Researcher: The target is a DinB family protein from Flavobacteriaceae.

Target sequence: MHISTLKTIEYNNFYHNYIRTLGEVSLLPELKDRKDSIVEIMNSITEFDYGYSYAEGKWTVKQLLLHIVDTERVFQYRAFTFAREEGAMLKGFEQDVYVGNSEASMRTKESLIKEFIAVRDSTLNLFEFLPENAFENSGQVEGVAMSVKAAGFIICGHQKHHENILKDRYLPFMNV

Starting minibinder: MEAIIEAIALLTRAGEFERAYRLLVVAERLAGLVGPGPIRVSPAAEDRLRAMRRGLDAILNDDDEDTPRSDRRRF

Modelled complex:
């Protein structure tokens, strides 16, 4: 499934900034490539720096990574639900509430990497075995349309967005 | 140059953003990223300085989509 088949009416315009960061990609290859890229980043960061935030009130690396994982679980569930039930109506989620309740400070580097891999592998299995026609199914999130295909590409774009934040705002100031 | 880059990182981690920014400007000039400069830097050091520029610009402009604040966005 190539990104050029994804129309802007298939998702809330709010997500467009995530979609446009991807360039010319296909869903399954992008999910696989993004798995490898972020695991490399996660391994490069020391256990000490997993507690780093770049400014007062900003997420730690642990919180940011759990946010990526939480979001993938939610969007995977949306894709799964809309693939099984055309027109299903789902609620959104409050990302700050989820991060606040995650107890991220108690997590180890190893446990976060393991959880990310488990969730991404589940996402890959879901999309790999969906019937082609299921990718065109859609439902609603907070009353706004979202297709199965859109949910998949948003997982990729959301992760790329946070990878860029890691690369620009966290990584350059580490190892001191 | 490595010492200068380390100082920028330490100042940033200490919340001394304006001082970190001023030192970044000096590092960029010395590295020849803004006009000619006397210090040769590796591609990795150049990439890190450019990332520090983007990071400090974002920090100083309070450009934050992922802060734990009461300003919430439903996904």

Modeller: All structures and binding effects here are computed predictions, with no experimental measurements behind them.

Researcher: What does D to N at position 66 of the binder do?

Modeller: It is predicted to boost binding and becomes the reference. In this loop, D66 only rests against target W59. N66 adds a backbone hydrogen bond with W59, packing against target I165 and a hydrogen bond to target Y170. Binder E65 also gains backbone bonds to target Y54 and K58, though some packing elsewhere is lost. A neutral amide, which can donate hydrogen bonds, may suit this partly hydrophobic site better than a carboxylate.

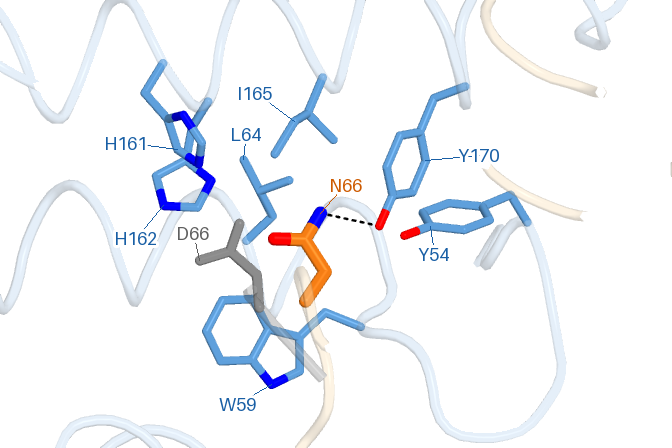
D to N at position 66 near target W59, I165 and Y170, with the old side chain gray, the new one orange and target residues blue. Dashes in these pictures mark polar contacts in a single prediction; the description keeps to bonds found in a majority of the models.

Researcher: And N to D at position 66, with R to A at position 69?

Modeller: That design is a poorer predicted binder. D66 contacts target Y54 and I165 but loses W59 and Y170, and binder E65 loses hydrogen bonds. Position 69 only grazes target D96 either way. The reversal at 66 probably contributes, given its effect alone.

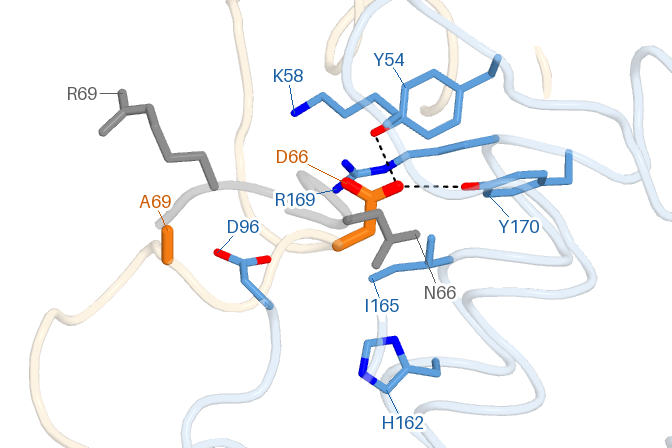
N to D at position 66 and R to A at position 69, with target Y54, D96 and I165.

Researcher: What about R to E at position 54 and S to R at position 70?

Modeller: These are expected to reduce affinity sharply, leaving no reliable bound structure. R54, in helix 3, forms a salt bridge with target D168, which glutamate could repel. Loop residue S70 barely reaches target D96. The two effects cannot be separated.

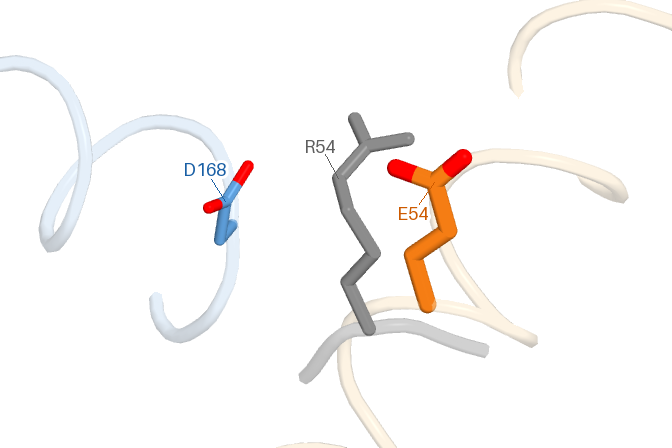
R to E at position 54, beside target D168.

Researcher: How does D to T at position 62 fare?

Modeller: It is predicted to diminish binding greatly, and the binder cannot be placed with confidence. D62 sits in the loop and only brushes target K58, so its contacts do not explain a loss this large.

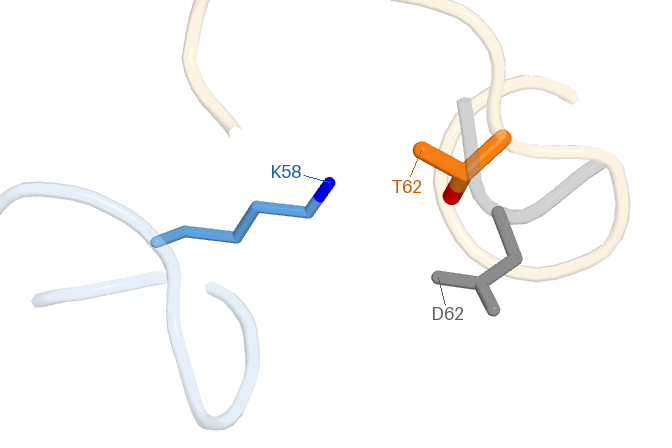
D to T at position 62, beside target K58.

Researcher: And T to S at position 67?

Modeller: Predicted binding is about the same, so the reference keeps threonine. This loop position trades a hydrogen bond to the backbone of target G57 for packing against target K58, apparently an even exchange.

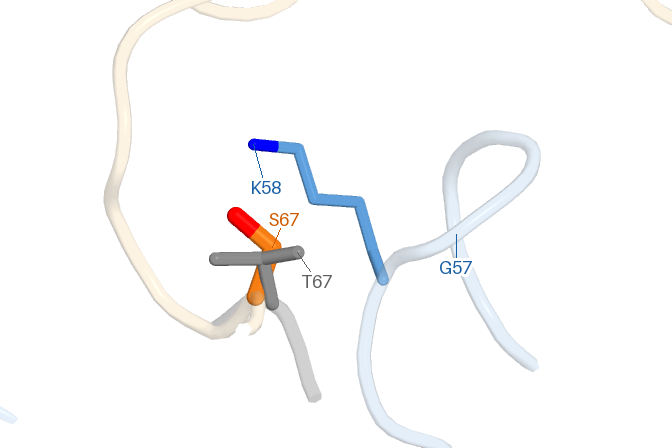
T to S at position 67, with target G57 and K58.

Researcher: What follows from R to Q at position 48 and M to I at position 52?

Modeller: The result is a far poorer predicted binder, with no dependable pose. In helix 3, R48 hydrogen-bonds to the backbone of target P172 and M174, while M52 lies against target P172 and F173. Shorter glutamine may not reach, and branched isoleucine may fit less well than flexible methionine. Either could be responsible.

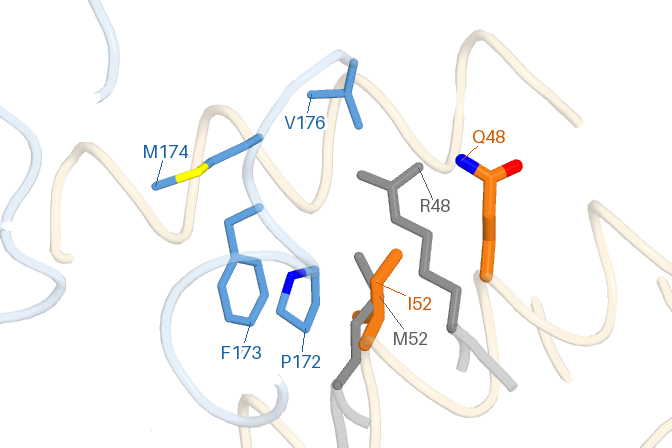
R to Q at position 48 and M to I at position 52, near target P172, F173 and M174.

Researcher: What about R to V at position 13?

Modeller: It is expected to reduce affinity severely, and the complex becomes uncertain. From helix 1, R13 forms a salt bridge with target D49, contacts target Y52 and F173, and hydrogen-bonds to the latter's backbone. Valine lacks the charge, reach and side-chain donors, which likely explains the loss.

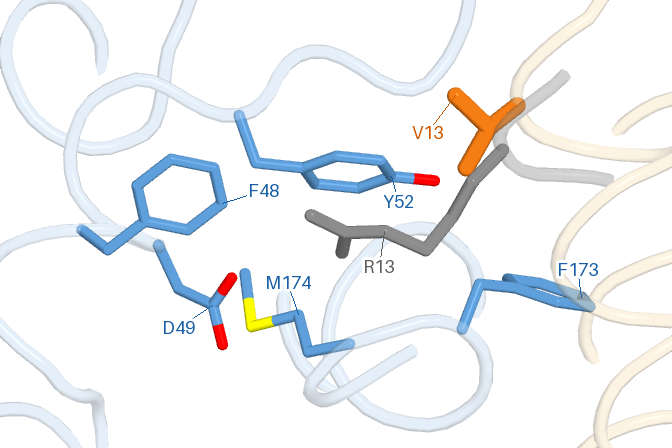
R to V at position 13, with target D49, Y52 and F173.

Researcher: Suppose T to S at position 67 comes with R to I at position 69?

Modeller: Expected affinity hardly moves, and neither change is kept. S67 loses the bond to target G57, and position 69 remains at the fringe of target D96. Neither original side chain seems essential.

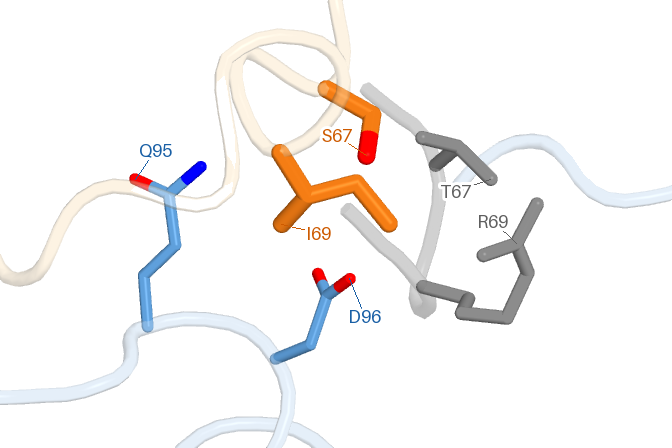
T to S at position 67 and R to I at position 69, near target Q95 and D96, with the old binder overlaid on the new pose.

Researcher: And G to R at position 15 with T to S at position 67?

Modeller: This pair is expected to enhance affinity, and both enter the reference. Loop residue G15 has no stable target contact, whereas R15 hydrogen-bonds to the backbone of target S53 and Y54 and to the S53 side chain, and leans on target A55. S67 loses its bond to target G57. Since that change alone is neutral, arginine probably supplies the gain.

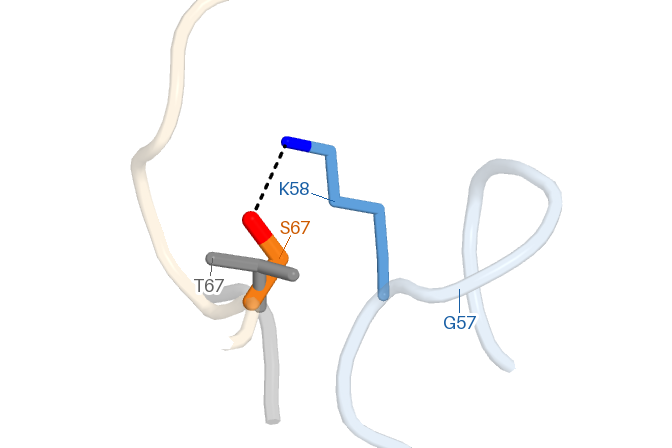
T to S at position 67, beside target G57 and K58.

Researcher: How about T to V at position 12 and N to D at position 66?

Modeller: Together they are predicted to diminish binding. Position 12, in helix 1, still touches target F173, but D66 loses its hold on target W59 and I165. Binder R15 and E65 lose bonds to target Y54, and binder R13 loses packing against F173. Aspartate is again the likely cause, though valine may contribute.

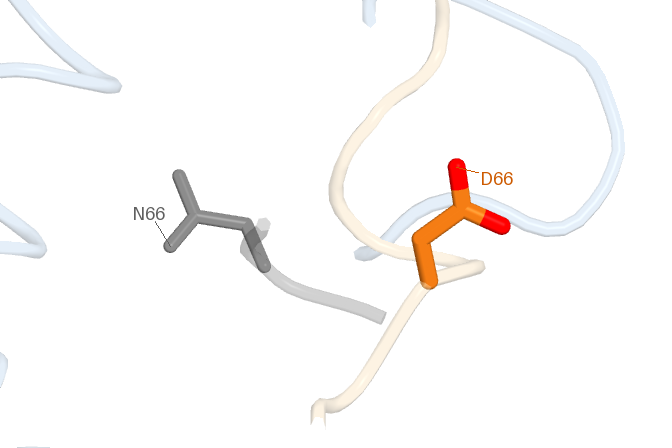
N to D at position 66, with the old binder overlaid on the new pose.

Researcher: What do R to V at position 54 and E to D at position 65 do?

Modeller: They make a much poorer predicted binder, despite some new contacts elsewhere. V54 still meets target D168 but cannot form the salt bridge. Loop residue E65 hydrogen-bonds to target H161, lies against target I165 and R169, and bonds through its backbone to target Y54 and K58. The shorter D65 keeps only glancing contacts. Both losses plausibly matter, but neither is isolated.

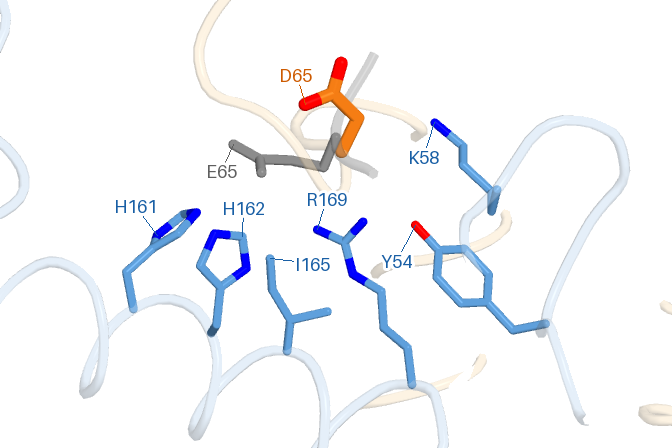
E to D at position 65, among target Y54, K58, H161, I165 and R169.

Researcher: And E to T at position 6 with P to I at position 68?

Modeller: This design is a better predicted binder and becomes the reference. Position 6, in helix 1, only skims target V176 either way. In the loop, P68 scarcely meets the target, while I68 nestles against target G57 and K58 and forms a backbone hydrogen bond with G57. Binder S70 gains a bond to target D96. Replacing proline frees a backbone NH and may let the loop settle, though neither change is tested alone.

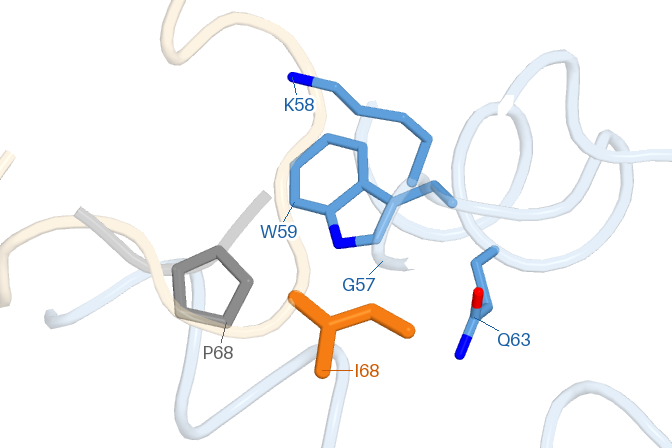
P to I at position 68, near target G57, K58 and W59, with the old binder overlaid on the new pose.

Researcher: What about R to E at position 15?

Modeller: That is expected to reduce affinity. Arginine's bonds to target S53 and Y54 disappear, as does the bond from binder S70 to target D96. Glutamate also sits near target E56, where the like charges probably repel.

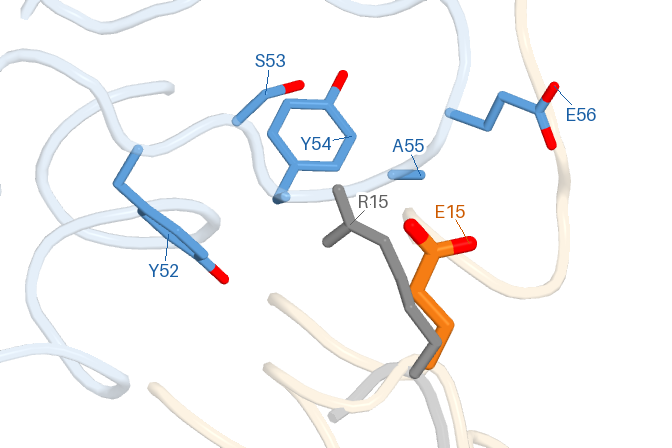
R to E at position 15, with target S53, Y54 and E56.

Researcher: How does S to Q at position 67 compare?

Modeller: Predicted binding is essentially unchanged, so serine stays. Q67 gives up a hydrogen bond to target K58, and binder S70 loses its bond to target D96. Those bonds appear to contribute little.

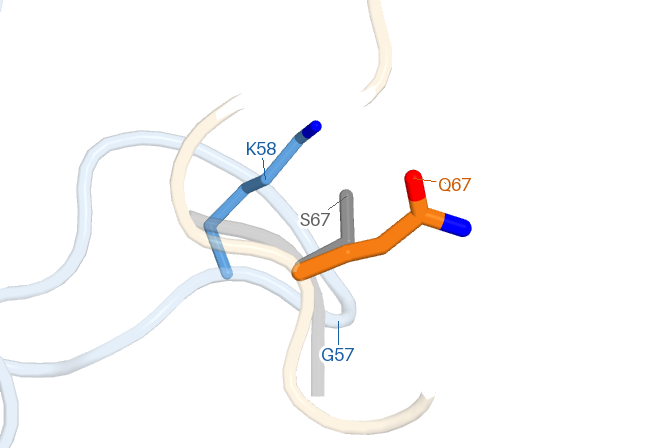
S to Q at position 67, near target G57 and K58.

Researcher: And F to W at position 75?

Modeller: Expected affinity is similar, and phenylalanine is retained. This terminal residue sits in a largely aromatic pocket that includes target F14, Y15, Y18, F93 and H158. Tryptophan preserves most of the packing and the backbone bonds to target R78 and F93, but loses target T71. The pocket seems to accept a larger ring without rewarding it.

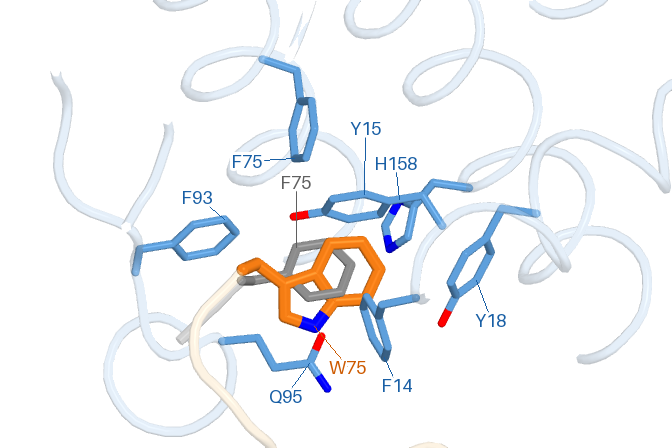
F to W at binder position 75, among target F14, Y15, Y18, F93 and H158.

Researcher: What does G to Y at position 55 do?

Modeller: It is predicted to diminish binding drastically, with no trustworthy bound arrangement. G55, in helix 3, lies just within reach of target D168, R169 and F173. The helix probably approaches too closely there to accommodate a bulky ring.

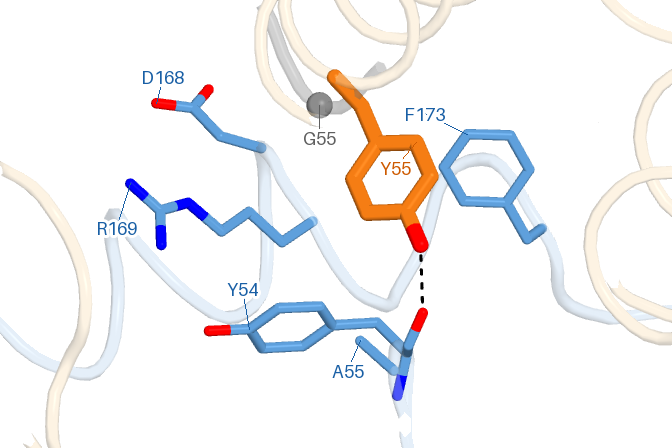
G to Y at position 55, near target D168, R169 and F173.

Researcher: Which design is best overall?

Modeller: The reference carrying T6, R15, N66, S67 and I68, which is a far better predicted binder than the start.

Its sequence: MEAIITAIALLTRAREFERAYRLLVVAERLAGLVGPGPIRVSPAAEDRLRAMRRGLDAILNDDDENSIRSDRRRF

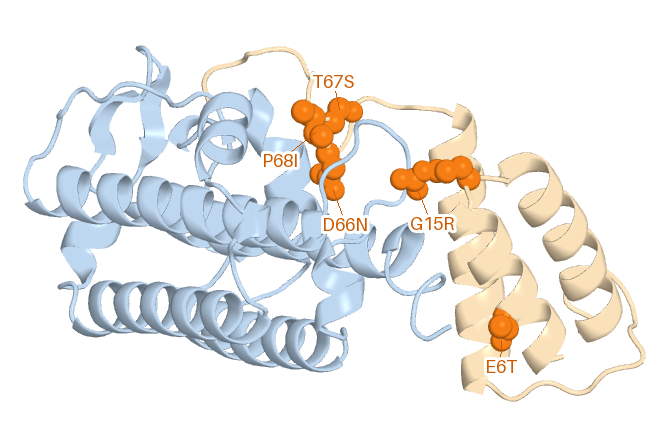
The whole final complex, with the target pale blue, the binder pale orange and side chains that differ from the start as orange spheres.

Researcher: What does this target want from a binder?

Modeller: The predictions favor arginine at binder position 13, facing target D49, and at 15, reaching the backbone of target S53 and Y54. They also favor keeping R48, M52 and R54 against the target stretch from D168 to M174, although that evidence comes from paired changes.

In the binder's long loop, they favor D62, the neutral amide of N66 beside target W59 and, with less certainty, E65 and I68. Position 67 tolerates threonine, serine or glutamine, and either phenylalanine or tryptophan at 75 fills the aromatic pocket.

They disfavor valine at binder position 13, glutamate at 15, a bulky ring at 55, threonine at 62 and aspartate at 66. Positions 55 and 62 show that even a residue with little modelled contact can be costly to replace.